# Interface mutations in a minibinder against a Sphingomonadaceae antitoxin domain protein

The target was an antitoxin Xre/MbcA/ParS-like toxin-binding domain-containing protein from Sphingomonadaceae, possibly represented here by a single domain. Its site combined an N-terminal loop with a helical surface of hydrophobic, polar and charged residues, among them several arginines.

Target sequence: MNKPFKSRFNAPRLTPEEAERQGRISRLAFARLGRDGAIAFLNTHDDTLGGRPIDLAVQGVESCATVEAALNAATATETAPGSR

Starting minibinder, 94 residues: SRSRRREIREILEEREEKAEEADDDAKEAYEEAIKVLKKILKVLEEADDDDLDDEDEEKLEKLAEEYEEIVRHSGPEFLDIFIDAFFIWEIINQ

Co-folded model of the target and the binder:
Amino acid sequence: MNKPFKSRFNAPRLTPEEAERQGRISRLAFARLGRDGAIAFLNTHDDTLGGRPIDLAVQGVESCATVEAALNAATATETAPGSR
Amino acid sequence: SRSRRREIREILEEREEKAEEADDDAKEAYEEAIKVLKKILKVLEEADDDDLDDEDEEKLEKLAEEYEEIVRHSGPEFLDIFIDAFFIWEIINQ
């Protein structure tokens, strides 16, 4: 049986729990901020949160919950594309 | 149709640019993303002006799942590919 290319990408980088948190936060960020907004938010160090939101989501349940709360709070402050 | 094809083509172009610039380690993931995007685009182009039939919708759903699976367990360095999985799902379900 030949090894599929997915074996390289399935090599352990994230546990199932870490992947679940990464996926849940990424989906929420996409829903709240759109494509480019989600990438920017998740990759940008946030001094108030204490790190990059995507790293915090992967690191643990409590830090993930903090990022989730920030995204949920951002619903009322979401920037419209046409703002000047 | 037209809108979906254009959006998928734009993602494809971005991934082609990233693949050209990627480190050898990352390039494989971008190349796999490109392969799946080309398959999606082919289904959308063959559907032409009509609504997708059930067979085409099933093909697109399987391809969107395949795209997401490329990096589902990978860490944050492939976030752009991973976020685009959600965008692709949105495009397909327009």

All structures were predicted, and the binding outcomes were computed from their interfaces rather than measured.

In the starting complex, binder helix 4 laid Leu79, Phe82, Ile83, Phe86 and Phe87 against the target helices. Binder Glu14 and Asp84 formed salt bridges with target Arg35, while helix 2 and the loop around binder His73 met the target's N-terminal region. Each design was made from, and compared with, the best sequence so far, called the parent sequence.

## D80A and D84H

After D80A and D84H, the binder was predicted to hold the target far more loosely than the parent sequence did. In binder helix 4, Asp80 had grazed target Ile39 and Asp84 had paired with target Arg35. The mutant could not be placed reliably. Histidine cannot supply a negative charge, so loss of the salt bridge was a plausible cause, although the two mutations were not separated.

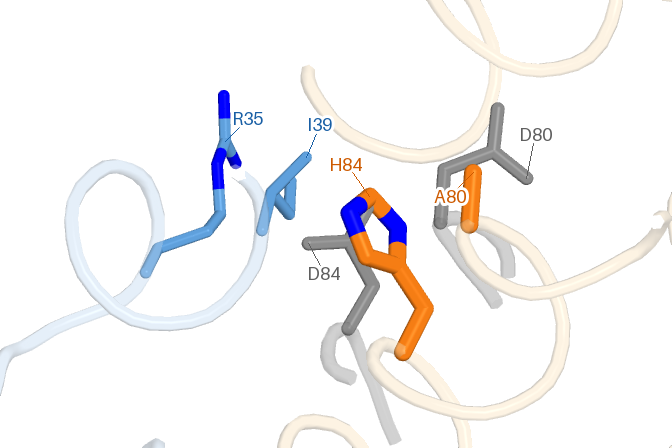
D84H and D80A, with old side chains in gray, new ones in orange, and target Arg35 and Ile39 in blue. Here and below, any dashes link polar atoms that lie close in one sampled model; only those that persist from model to model count as bonds in the text.

## I11M and H73Y

Upon I11M and H73Y, the complex was predicted to form more readily, and this design became the parent sequence. Binder His73 had made a backbone hydrogen bond with target Leu14 and rested against Ala19. Tyr73 kept both, added a backbone bond to target Arg13, and reached Thr15 and Pro16. In binder helix 1, Met11 only brushed target Arg35, as isoleucine had. The contacts suggested that the larger ring fitted the target loop better, but neither mutation was tested alone.

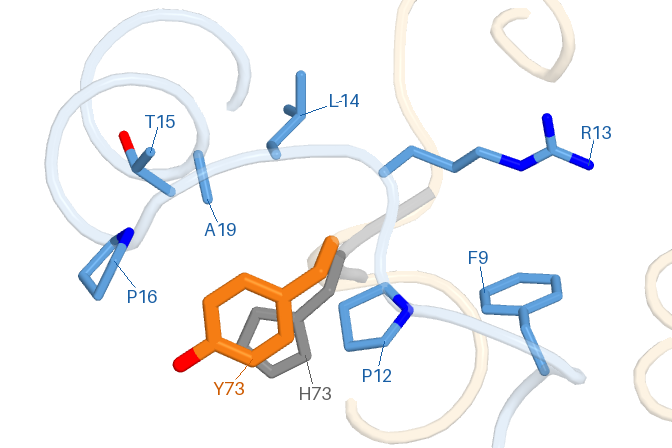
H73Y beside target Arg13, Leu14, Thr15, Pro16 and Ala19.

## E14W and A29F

The E14W and A29F mutant was classified as affinity-reducing in the prediction. Binder Trp14 gave up the salt bridge with target Arg35 and found no stable partner. In helix 2, Ala29 had sat against target Phe9, whereas Phe29 lay against Arg13. The added aromatic surface apparently did not make up for the lost interactions.

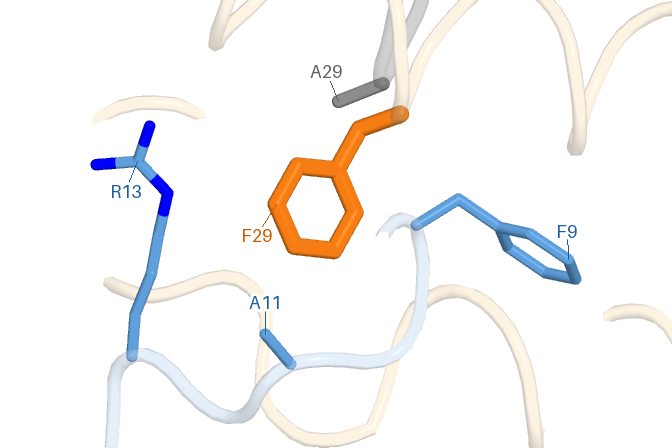
A29F with target Phe9, Ala11 and Arg13.

## E69T, Y73L, E77R and D80P

After E69T, Y73L, E77R and D80P, the modelled hold on the target was much looser, and no reliable arrangement emerged. Binder Glu69 and Glu77 had lacked steady contacts in the parent sequence, but Tyr73 had lain along target residues Arg13 to Pro16. Besides the loss of that ring, proline at position 80 may have distorted helix 4, and Arg77 added positive charge against an arginine-rich target.

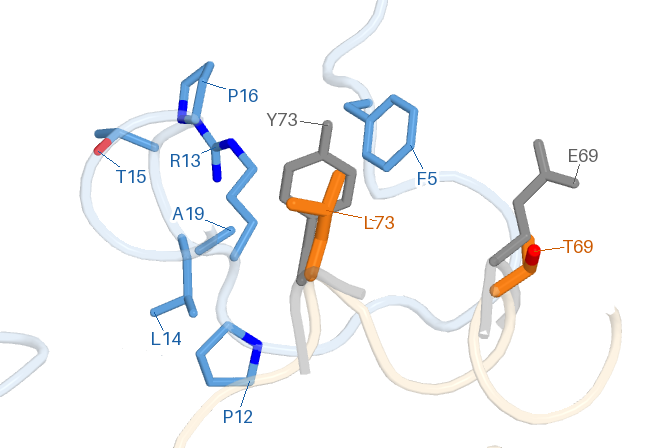
Y73L and E69T with target Phe5, Pro12 through Pro16, and Ala19.

## E14D, R72E, Y73K and S74I

Upon E14D, R72E, Y73K and S74I, the complex was expected to form far less readily. Binder Arg72, Tyr73 and Ser74 had together faced target Phe9, Arg13 through Pro16, and Ala19. The mutations reversed a charge, removed the ring and added a branched side chain there, while also shortening the Glu14 side chain that had reached target Arg35. The new geometry was too uncertain to show which change mattered.

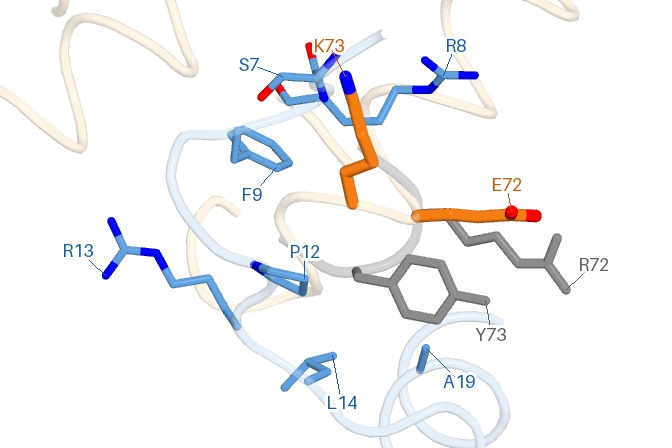
Y73K and R72E laid onto the parent's pose, near target Arg8, Phe9, Arg13, Leu14 and Ala19.

## M11Q and D84T

The prediction classed M11Q with D84T as strongly affinity-reducing. Binder Gln11 retained the marginal contact with target Arg35, but Thr84 lost the salt bridge, and binder Phe87 no longer lay against that arginine. Together with the earlier D84H design, this suggested that the carboxylate at position 84 both offset the arginine's charge and helped position it.

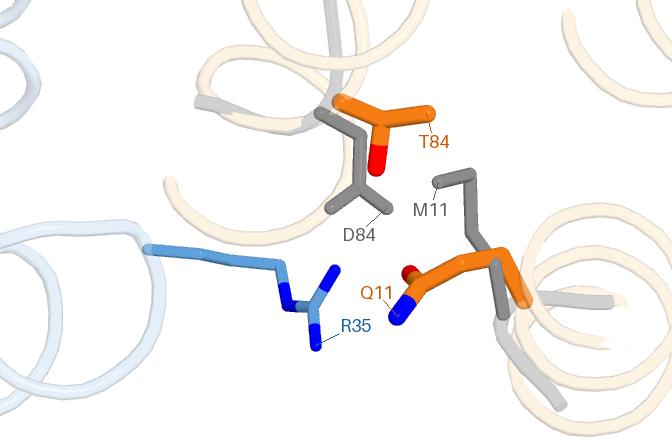
M11Q and D84T with target Arg35.

## E14G, D25T, F82W and I83L

After E14G, D25T, F82W and I83L, the binder was predicted to grip the target more loosely. Binder Trp82 kept the contacts with target Gln22, Gly23 and Ser26 and added a hydrogen bond to Ser26. Leu83 stayed on target Ile39 but exchanged Ser26 and Arg35 for Phe30 and Leu42, while position 25 remained peripheral.

Binder Arg72 and Pro76 also gained contacts. However, target Arg35 lost its salt bridges to both binder position 14 and the unchanged Asp84, which may have outweighed those gains.

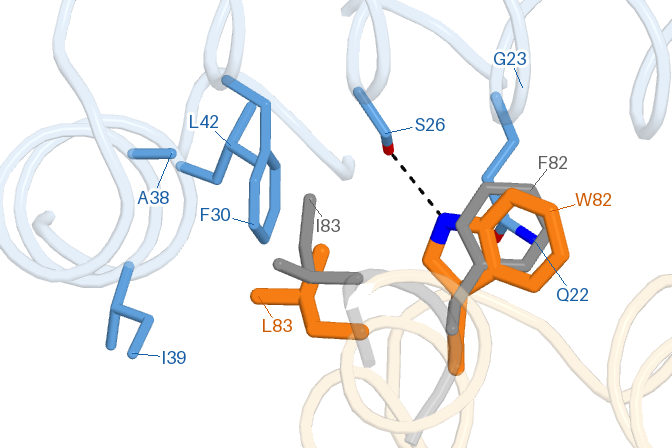
I83L and F82W with target Gln22, Gly23, Ser26, Phe30, Ile39 and Leu42.

## F78D and E90M

With F78D and E90M, the modelled complex formed far less readily and had no dependable geometry. Binder Phe78 had only skimmed target Arg13, and Glu90 had leaned on target Phe30. Those contacts did not explain so large a loss, since methionine generally suits an aromatic neighbour. A charge at position 78 may have unsettled the loop leading into helix 4.

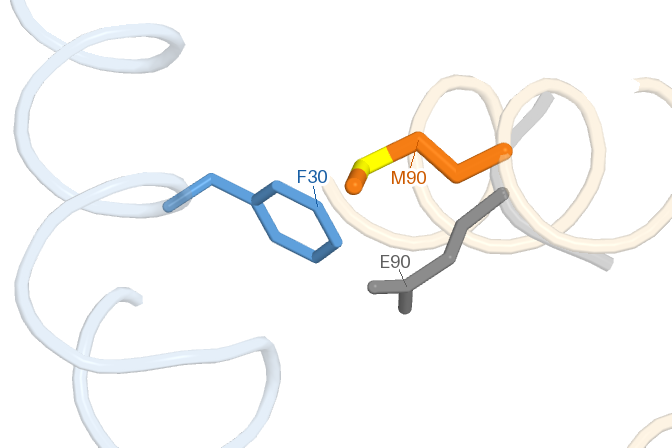
E90M laid onto the parent's pose, beside target Phe30.

## E14D, E69I, L79F and F86I

The combination of E14D, E69I, L79F and F86I was computed to reduce affinity sharply. Binder Asp14 kept its charge but lost the bridge to target Arg35, probably because it was too short, and Ile86 lost the contact that phenylalanine had made with target Arg27. Binder Ile69 gained target Pro4, and Phe79 added Ile39.

The binder also shifted. Its Arg72 now made backbone bonds with target Arg13 and Leu14, and its Asp25 paired with Arg8, while Tyr73 lost its Leu14 bond and Ala19 contact. The new contacts appeared to be poor substitutes for the old.

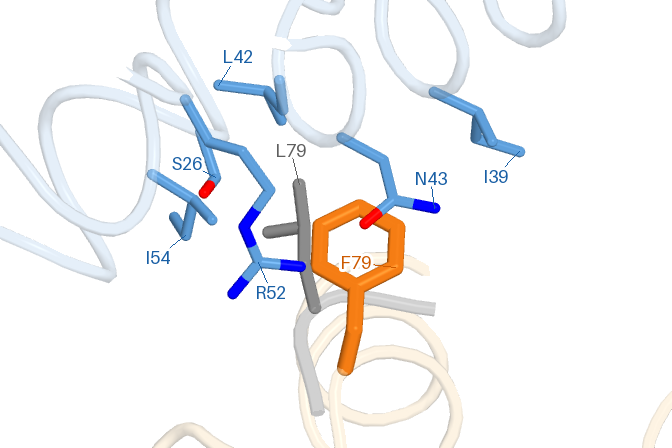
L79F with target Ile39, Leu42, Asn43 and Ile54.

## A29F, Y73W, F78Q and F86D

After A29F, Y73W, F78Q and F86D, the predicted hold was far weaker, and the binder's placement was unresolved. Binder Phe86 had covered target Ser26, Arg27 and Phe30, a surface that a small, charged aspartate would be unlikely to fill. Bulkier rings at positions 29 and 73, both facing the target loop, and removal of Phe78 could also have contributed.

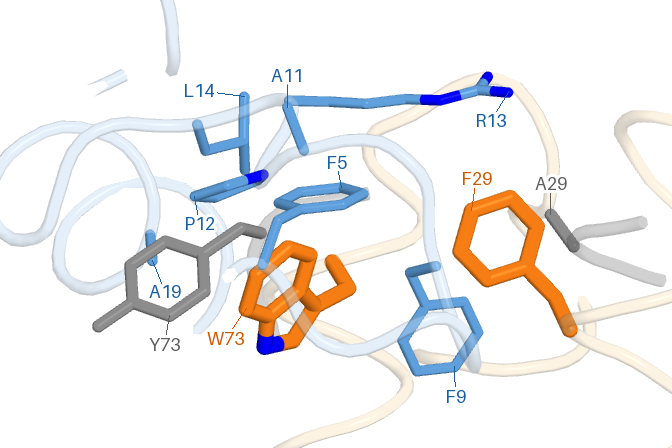
Y73W and A29F with target Phe9, Pro12, Arg13, Leu14 and Ala19.

## R15E, F78Q, F82Y and F86S

Upon R15E, F78Q, F82Y and F86S, the complex was predicted to form much less readily, with no trustworthy arrangement. Binder Arg15 had stood close to target Arg35, so reversing its charge might have relieved repulsion. Any such benefit was probably overwhelmed by removing the rings at positions 78 and 86, or by adding a hydroxyl to the ring that lay over target Gly23.

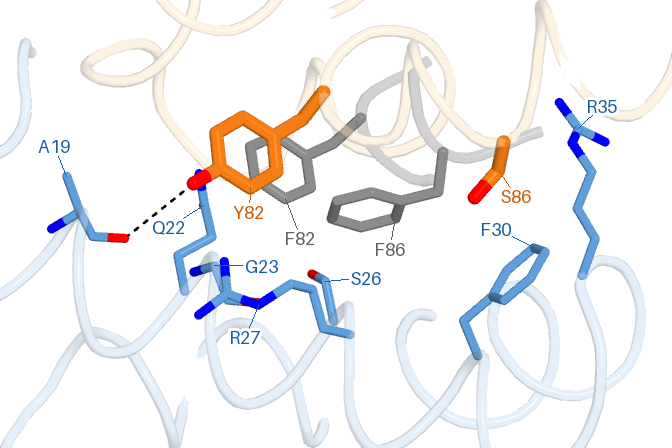
F82Y and F86S with target Gln22, Gly23, Ser26, Arg27 and Phe30.

## I70R, S74G, D80S and E90R

The I70R, S74G, D80S and E90R mutant was predicted to be affinity-reducing. Binder position 70 lost its contact with target Arg8, Gly74 kept only a faint touch on Phe9, and Arg90 left Phe30. Ser80 remained marginal beside target Ile39. Gains elsewhere, including a salt bridge from binder Glu68 to target Arg27, seemed insufficient to offset the lost packing and the more positive charge.

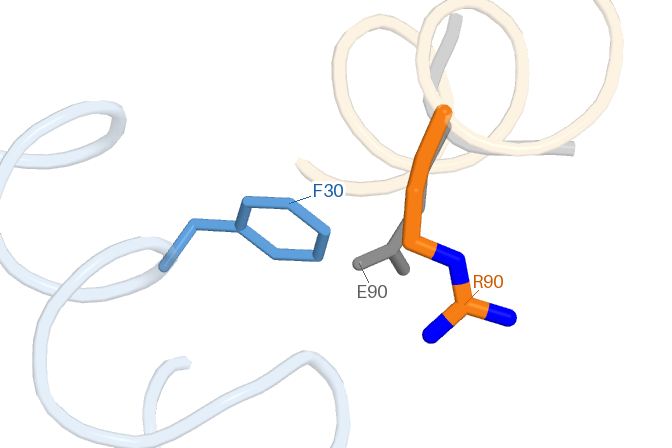
E90R with target Phe30.

## A26Q and F87Y

After A26Q and F87Y, the binder was expected to hold on less tightly than the parent sequence. Binder position 26 made no lasting contact in either form, and Tyr87 met target Phe30 and Arg35 as phenylalanine had. Only a contact between binder Pro76 and target Val58 disappeared, so the contacts offered no clear explanation.

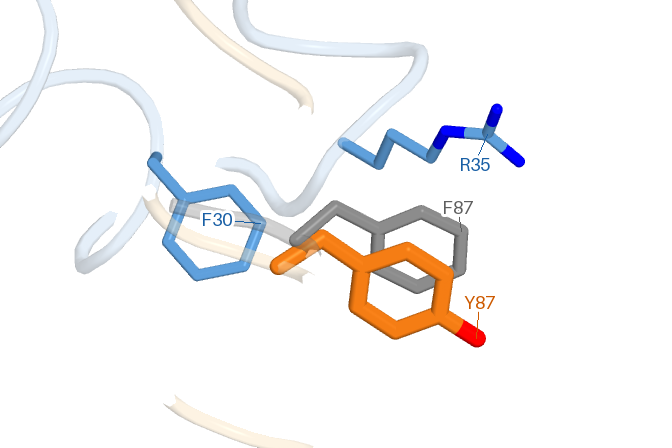
F87Y with target Phe30 and Arg35.

## M11W and G75Y

Upon M11W and G75Y, the computed complex formed far less readily and could not be positioned with confidence. Binder Gly75 had lain just within reach of target Arg13, Leu14 and Gln22. Glycine permits tight turns and close approach, so tyrosine may have crowded or reshaped this loop. Binder Trp11 also added bulk at a position near target Arg35.

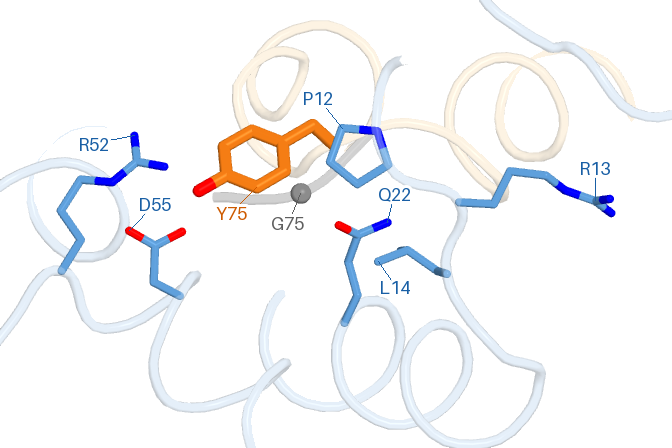
G75Y with target Arg13, Leu14, Gln22, Arg52 and Asp55.

## F78H and F82K

F78H with F82K was classed as strongly affinity-reducing in the model. Binder Lys82 hydrogen-bonded to target Gln22 but no longer covered Gly23 and Ser26. His78 lost the slight contact with target Arg13, and binder Pro76 left Val58. Small target residues leave a shallow surface on a helix, which a flat ring probably covers better than a flexible, charged chain.

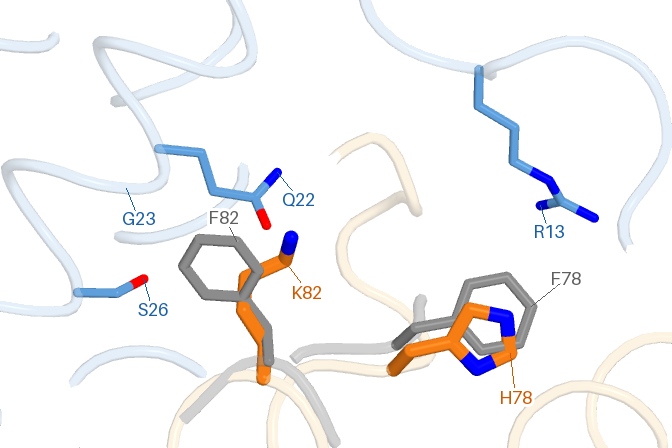
F82K and F78H with target Arg13, Gln22, Gly23 and Ser26.

## A26D, E28H, F82S and I83H

After A26D, E28H, F82S and I83H, the binder's predicted grip was much looser and its placement uncertain. Binder Phe82 and Ile83 had together covered target Gln22, Gly23, Ser26, Arg35 and Ile39, and polar replacements probably stripped this central patch of its hydrophobic packing. In binder helix 2, Glu28 had hydrogen-bonded to target Asn10, whereas Ala26 had lacked a steady partner.

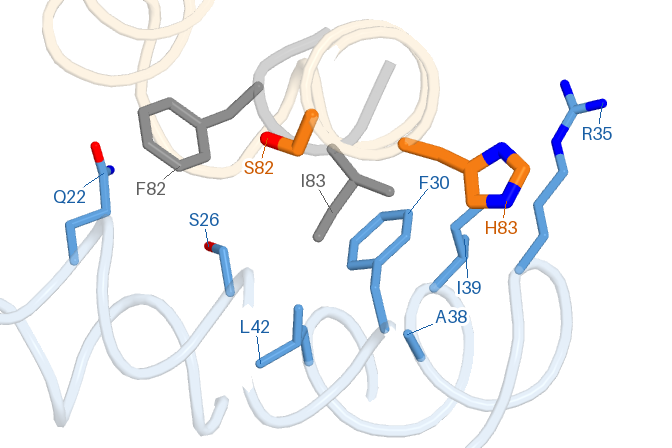
I83H and F82S with target Gln22, Ser26, Phe30, Arg35 and Ile39.

## E10K, I70W, Y73F and F87Q

Upon E10K, I70W, Y73F and F87Q, the complex was predicted to form more readily, and all four mutations were kept. Unlike the earlier glutamate, binder Lys10 engaged the target, forming a salt bridge with Asp36 despite lying near Arg35. Trp70 reached target Pro4 and Phe5, good partners for a broad indole ring, where isoleucine had met Arg8.

Binder Phe73 lay against target Leu14, Thr15 and Ala19 without the earlier backbone bonds, and Gln87 preserved the contacts with Phe30 and Arg35. Binder Glu68 also paired with target Arg27, while Glu14 came near the like-charged Asp36. The broader interface may explain the gain, but no single mutation could be credited.

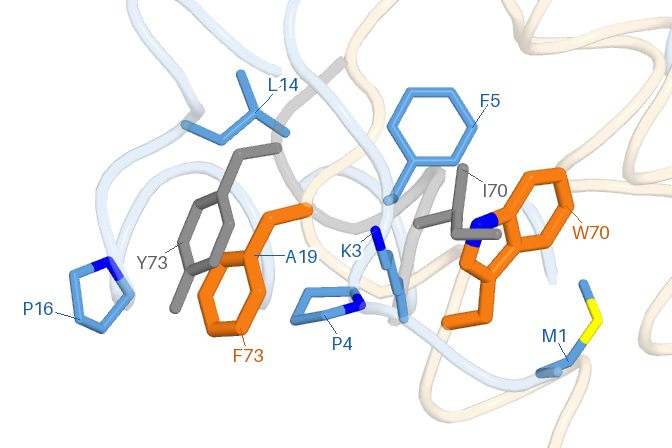
Y73F and I70W with target Pro4, Phe5, Leu14, Pro16 and Ala19.

## The resulting binder

The best design carried E10K, I11M, I70W, H73F and F87Q relative to the start. Its predicted binding was far better than that of the starting minibinder, and its interface was modelled with confidence.

Final sequence: SRSRRREIRKMLEEREEKAEEADDDAKEAYEEAIKVLKKILKVLEEADDDDLDDEDEEKLEKLAEEYEEWVRFSGPEFLDIFIDAFQIWEIINQ

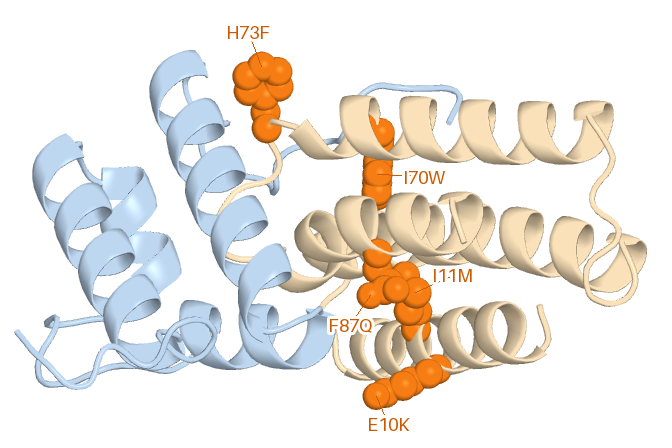
The whole final complex, with the target in pale blue, the binder in pale orange, and side chains that differ from the start as orange spheres.

## What the target asks of a binder

The predictions favored a hydrophobic face on binder helix 4: Leu79 against target Leu42 and Ile54, Phe82 over Gly23 and Ser26, Ile83 against Ile39, and Phe86 against Arg27 and Phe30. They also favored acidic partners for target Arg35, specifically binder Glu14 and Asp84. Along the target's N-terminal region, the preferred designs had tyrosine or phenylalanine at binder position 73 and retained Gly75 and Phe78. Binder Trp70 by target Pro4 and Phe5, Lys10 by Asp36, and a polar Gln87 belonged to the best combination.

The predictions disfavored designs that removed or shortened the acids beside target Arg35, put small or charged residues in place of the central rings, or introduced bulk at binder Gly75 or proline in helix 4. Because every design combined mutations, these preferences remained inferences, best supported where different substitutions at one position pointed the same way.